User: The target is the Fe-S cluster assembly protein IscX from Bacteroidota.

Target sequence: MNHFEPPIKWSDHEDVAMALYEKFGDDFTEAKIYRIRFTELIDWVLSLPNFEGTREQANEGHLEQIQAKWVYEWRDNQ

Starting nanobody, numbered sequentially like the target: QLQLVESGGGLVQPGGSLRLSCEASGFTVSLRNMGWYRQAPGKQRELVAYIYRDGSIIYADSVKGRFTISRDNAKNTVYLQMNSLRPEDTAIYYCAKGSIKGGPDNPAYWGKGTPVTVSS

Predicted complex (target, then binder):
Amino acid sequence: MNHFEPPIKWSDHEDVAMALYEKFGDDFTEAKIYRIRFTELIDWVLSLPNFEGTREQANEGHLEQIQAKWVYEWRDNQ
Amino acid sequence: QLQLVESGGGLVQPGGSLRLSCEASGFTVSLRNMGWYRQAPGKQRELVAYIYRDGSIIYADSVKGRFTISRDNAKNTVYLQMNSLRPEDTAIYYCAKGSIKGGPDNPAYWGKGTPVTVSS
Repeated sequence: MNHFEPPIKWSDHEDVAMALYEKFGDDFTEAKIYRIRFTELIDWVLSLPNFEGTREQANEGHLEQIQAKWVYEWRDNQ
Repeated sequence: QLQLVESGGGLVQPGGSLRLSCEASGFTVSLRNMGWYRQAPGKQRELVAYIYRDGSIIYADSVKGRFTISRDNAKNTVYLQMNSLRPEDTAIYYCAKGSIKGGPDNPAYWGKGTPVTVSS
């Protein structure tokens, strides 16, 4: 319940992707991940419980890396 | 870019000690299951020690009481302290990142390994 988890930021692409995979599970497939609108992806990342960042800090580079790493997380778990 | 860099291997006499280090880049070790494995010549790679994200640990029976896995979150590093070394501990030792759902049998990513030789 109260064990420490380190905060994650926009630049922590692998850690953000892991959190998104844990939240959405296997039904959020590679095809679905690549179809996410960036405005939706930003909202989902900002809602992660250990995330420390702002909407203004998001950029396409971070979002593209997060999507790519999320696909790898999904693949690693099939 | 994911990277696991093992170090600390070498030649040691029986009864000696070594500390292996695995420095991770591209992900946070405390958010992942992590493991140490070894492969002796002509044998299959086997689990040595595995630390789960929640901090729980399992060891192979052959090393229990002699080896200790730990992590240092500030250095993003996983350690294997090996005490009371025996010739049968001779192997290449690998650090591995576990998968989110998988147990120790199917790690997602492997380091390149560090050789350990225990010989008189």

Model: All structures and binding effects here are inferred by computation, not observed.

User: What is your best estimate: does binder edit R32W strengthen, weaken or preserve binding?

Model: It weakens binding, by this estimate. CDR1 trades a positive charge for a bulky aromatic ring, but neither design docks reliably, so contacts cannot explain why. The starting design remains the baseline.

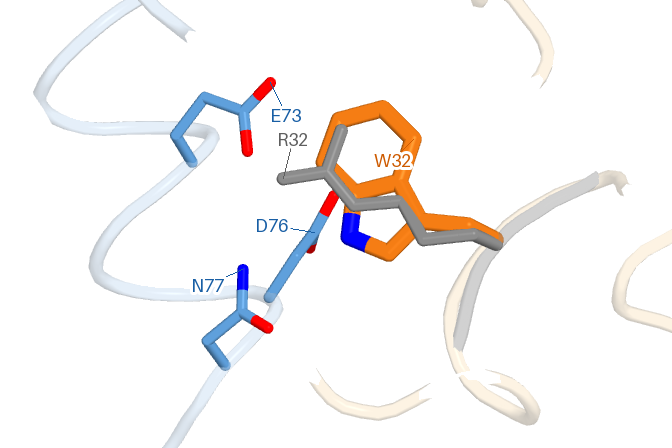
R32W is overlaid near target E73, D76 and N77, with the old side chain gray, the new one orange and target residues blue. Dashes in these pictures mark polar contacts in a single prediction; the text goes by what most predictions agree on, which may be fewer bonds.

User: How would T28G, S30Y and R53L together change the interaction?

Model: They would be expected to weaken it. This step alters two CDR1 residues and removes a CDR2 charge. With no dependable pose before or after, no single edit can be blamed.

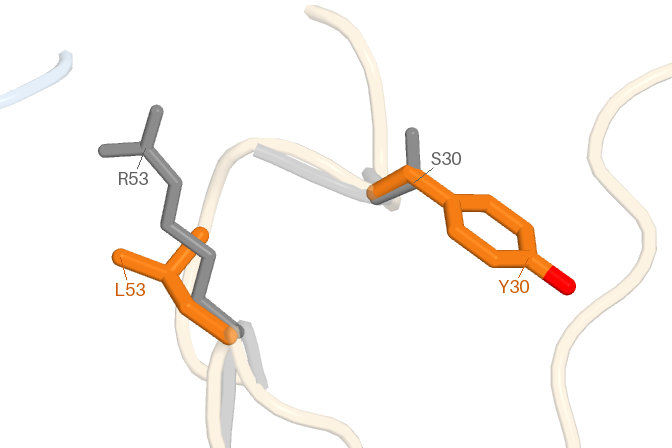
R53L and S30Y are overlaid, with no target residue close enough to draw.

User: Classify the effect of R32S on affinity: enhancing, neutral or detrimental?

Model: Detrimental, as predicted, again without reliable contacts. Both a large and a small replacement fare worse, which suggests that the arginine itself is useful.

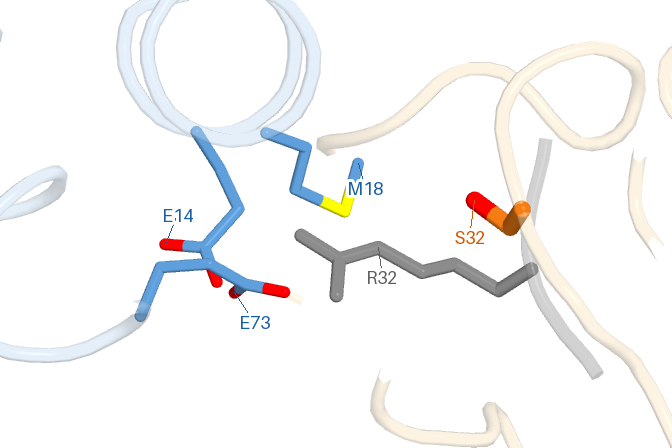
R32S is shown with target E14, M18 and E73.

User: Can you help me understand how F27N affects recognition of the target?

Model: Predicted recognition suffers. An aromatic CDR1 residue becomes smaller and polar, but the placement stays too uncertain to supply a reason.

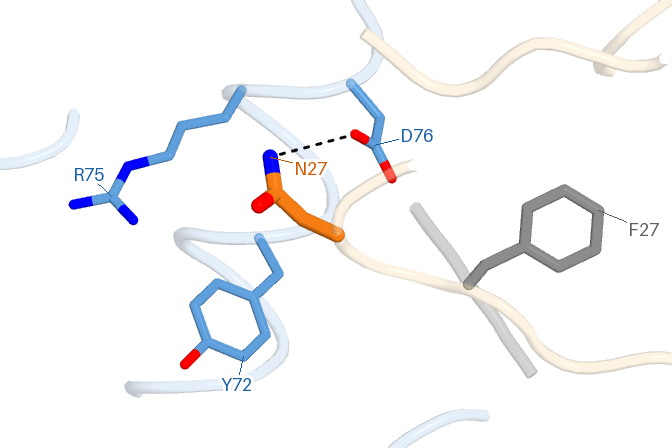
F27N is overlaid near target Y72, R75 and D76.

User: Does K101T strengthen, weaken or preserve binding?

Model: It roughly preserves it, by this estimate. Unlike the baseline, the variant finds a definite pose, with T101 in CDR3 against target A19, P49 and N50. That brings no clear advantage, so K101 stays.

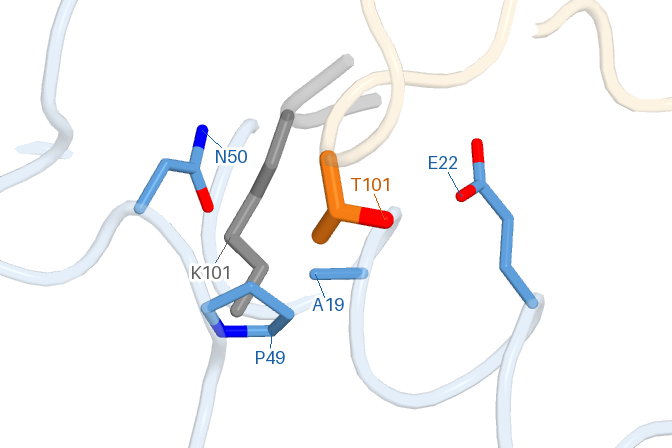
K101T is overlaid near target A19, E22, P49 and N50.

User: How would S99T change the interaction?

Model: It would strengthen it, in the model, and it joins the baseline. The previously unsettled binder now docks, with T99 in CDR3 just grazing target D76 and N77. So light a contact explains little, though the branched side chain may help shape the loop.

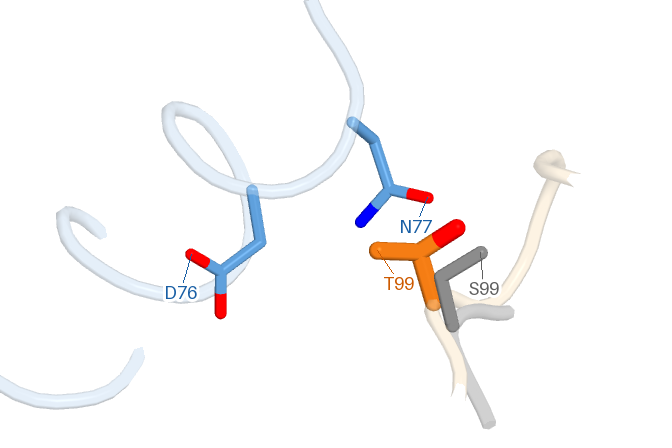
S99T is shown with target D76 and N77.

User: Is K101S enhancing, neutral or detrimental?

Model: Strongly detrimental to predicted affinity. In this baseline, binder K101 forms a salt bridge with target D26, lies against target N77 and shares backbone hydrogen bonds with it. With serine, no reliable pose remains, plausibly because a short, neutral side chain cannot replace the charge pair.

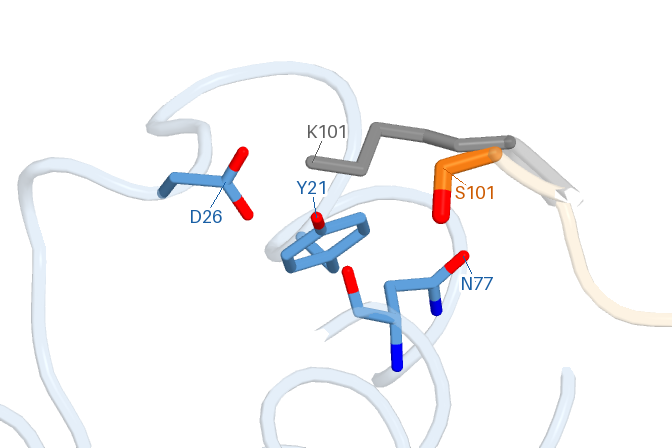
K101S is overlaid near target Y21, D26 and N77.

User: What does S30V do to recognition?

Model: Modelled recognition improves, and the edit is kept. S30 in CDR1 has no lasting contact, whereas valine rests against target P6. A small nonpolar side chain is a natural partner for the proline ring.

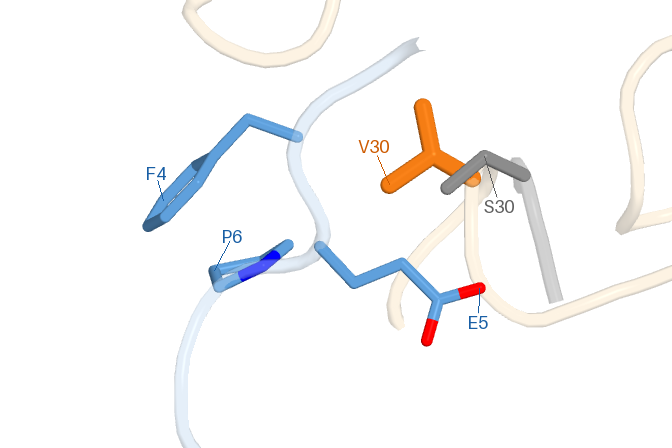
S30V is shown with target F4, E5 and P6.

User: Would you estimate that K101H strengthens, weakens or preserves binding?

Model: It weakens it, by this estimate. Histidine hydrogen-bonds to target Y21 and D26 and still contacts N77, but the salt bridge disappears. Binder L31 gains target P6, while binder T99 and I100 lose their packing against target D76 and E73, respectively. Hydrogen bonds seem an incomplete substitute for lysine's charge and reach.

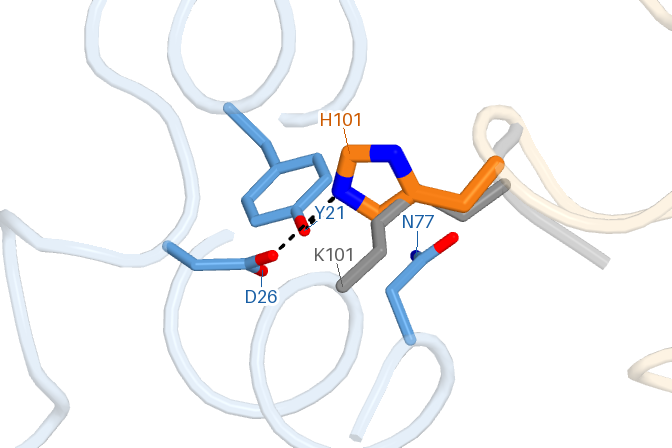
K101H is shown with target Y21, D26 and N77.

User: How would I100L alter the interaction?

Model: It is predicted to strengthen it, so L100 enters the baseline. Isoleucine at this CDR3 position touches target M18, Y21, E22 and E73. Leucine keeps only Y21 and E22, along with the backbone hydrogen bond to target N77. Its shape may fit more comfortably, but the contacts alone do not explain the gain.

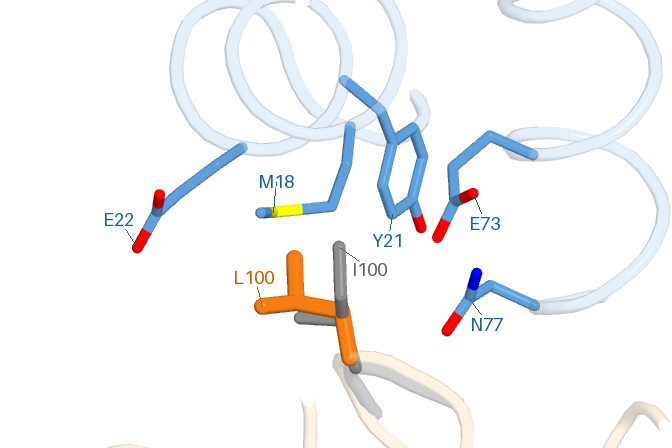
I100L is shown with target M18, Y21, E22, E73 and N77.

User: How would you classify V30G for affinity?

Model: Strongly detrimental, by computation. Binder position 30 and binder N73 both lose target P6, although binder L31 picks it up. Glycine has no side chain to cover the proline and may also loosen the loop.

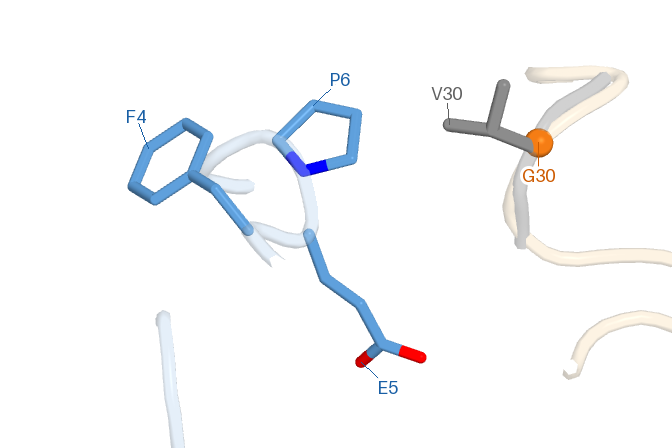
V30G is shown with target F4, E5 and P6.

User: I wonder how L100S affects recognition.

Model: Recognition suffers in the prediction. Serine keeps target Y21 and the backbone bond to N77 and adds a hydrogen bond to target E73, but gives up E22. Binder R53 gains target M18, while binder T28 loses target P6. The new polar contact apparently cannot make up for leucine's nonpolar bulk.

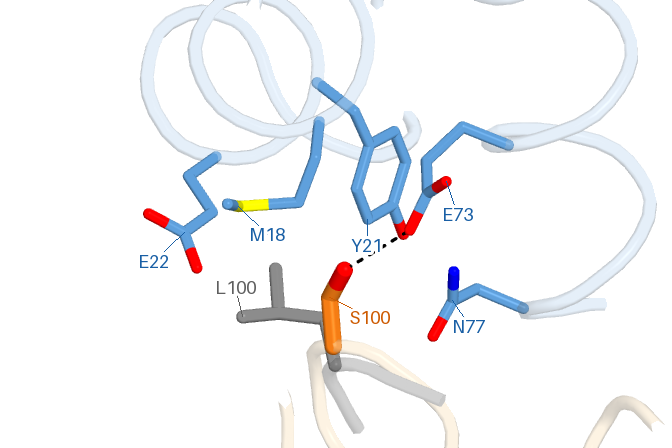
L100S is shown with target M18, Y21, E22, E73 and N77.

User: Does L31N strengthen, weaken or preserve binding?

Model: It weakens it greatly, by this estimate. L31 in CDR1 nestles against target E5 and D15, and with asparagine the binder no longer docks reliably. Although both partners are acidic, leucine probably fits against their carbon atoms in a way that a polar amide does not.

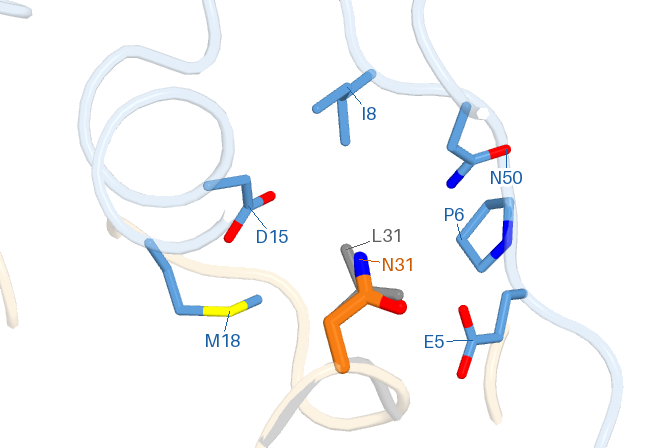
L31N is overlaid near target E5, P6, I8, D15, M18 and N50.

User: How would L31K change the interaction?

Model: It would be expected to weaken it sharply. Leucine's packing against target E5 and D15 gives way to an uncertain pose. Lysine could in principle pair with those acids, so shape and nonpolar character seem to matter more here than charge.

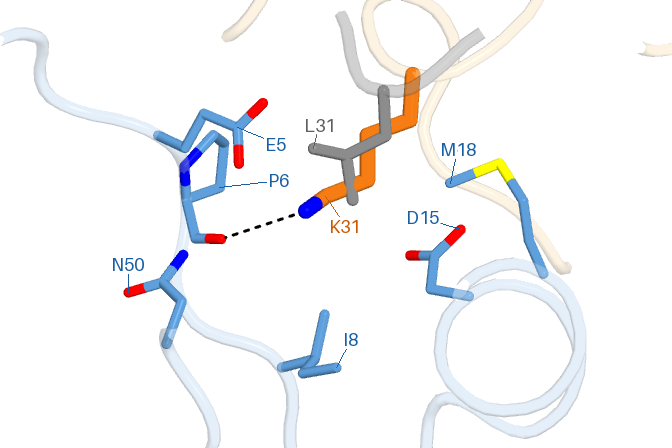
L31K is shown with target E5, P6, I8, D15, M18 and N50.

User: Is V30S enhancing, neutral or detrimental?

Model: Detrimental to modelled affinity, so valine stays. The restored serine only brushes target P6, and binder T28 and N73 lose that proline, although binder A108 gains target D76. This again points to the value of nonpolar packing at position 30.

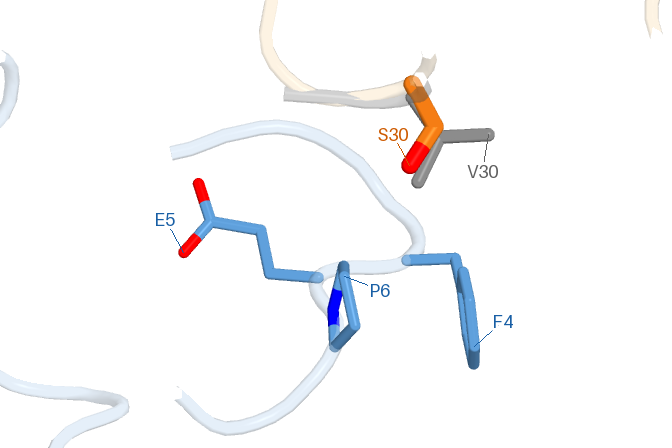
V30S is shown with target F4, E5 and P6.

User: What does a step combining G102K, N106K and A108S do to recognition?

Model: Predicted recognition improves, and all three CDR3 edits join the baseline. Where G102 only skims target N77, K102 lies against it and hydrogen-bonds to the backbone of target D76 and Q78. S108 meets target D76 more fully than alanine does, while binder position 106 has no steady contact either way.

Binder K101 gains packing against target Y21 and D26 but loses its bond to the backbone of target N77, and binder K97 loses a salt bridge to target E14. K102 is a plausible contributor, but no edit is tested alone.

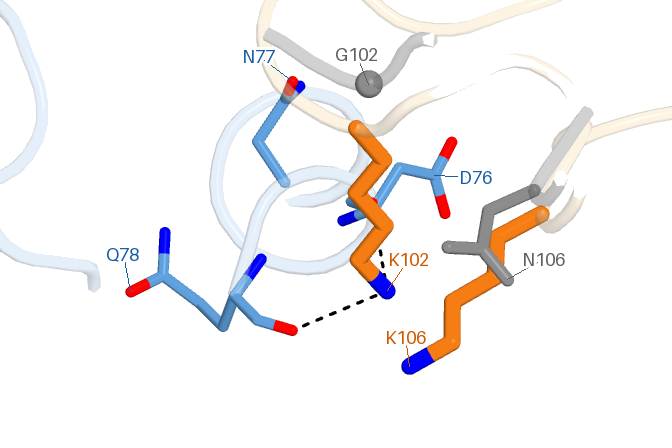
G102K and N106K are shown with target D76, N77 and Q78.

User: What is your estimate for L31A: stronger, weaker or unchanged binding?

Model: Much weaker, by this estimate. Alanine gives up target E5 and D15 and scarcely reaches M18. Binder L100 gains target M18, while binder L2 loses target E14. Being nonpolar is apparently not enough at position 31 without leucine's size.

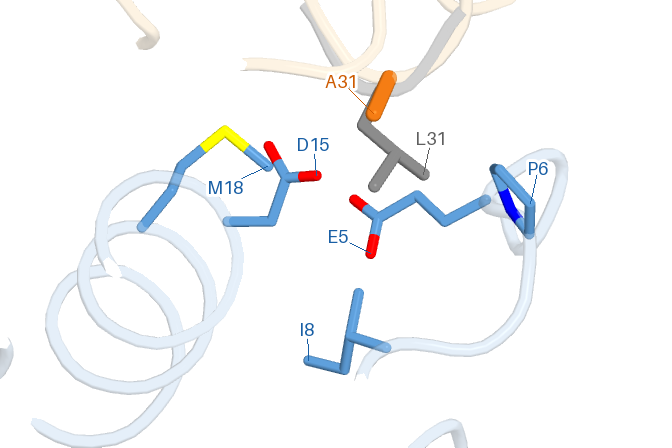
L31A is shown with target E5, P6, I8, D15 and M18.

User: Which design comes out best, and what does this target want from a binder?

Model: The best carries S30V, S99T, I100L, G102K, N106K and A108S. It has a confidently modelled interface and is predicted to bind far better than the start.

Final sequence: QLQLVESGGGLVQPGGSLRLSCEASGFTVVLRNMGWYRQAPGKQRELVAYIYRDGSIIYADSVKGRFTISRDNAKNTVYLQMNSLRPEDTAIYYCAKGTLKKGPDKPSYWGKGTPVTVSS

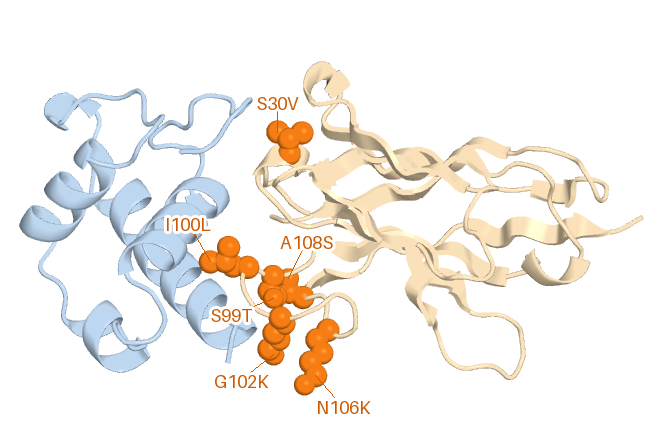
The final complex shows the target in pale blue and the binder in pale orange, with side chains that differ from the start as orange spheres.

The predictions favor snug nonpolar packing flanked by positive charges that meet the target's acids. In CDR1, they favor valine at 30 against target P6 and leucine at 31 against target E5 and D15. Binder T28 adds hydrogen bonds to target D15, and framework L2 touches target E14. Binder R32 forms salt bridges with target E14 and E73, as binder R53 does with target E5 and E22.

In CDR3, they favor threonine at 99, which in this design touches target D76 and hydrogen-bonds to N77, leucine at 100 against target Y21 and E22, and lysine at 101 paired with target D26. The backbones of binder 100 and 101 hold target N77. Binder K102 and S108 add contacts near the target's C-terminus, though they are supported only as part of a combined step.

The predictions argue against glycine or serine at binder position 30, a small, polar or charged residue at 31, serine at 100, and replacing F27, R32 or, in this pose, K101. Nearby target acids alone are not a sufficient reason to swap a well-fitting leucine for lysine.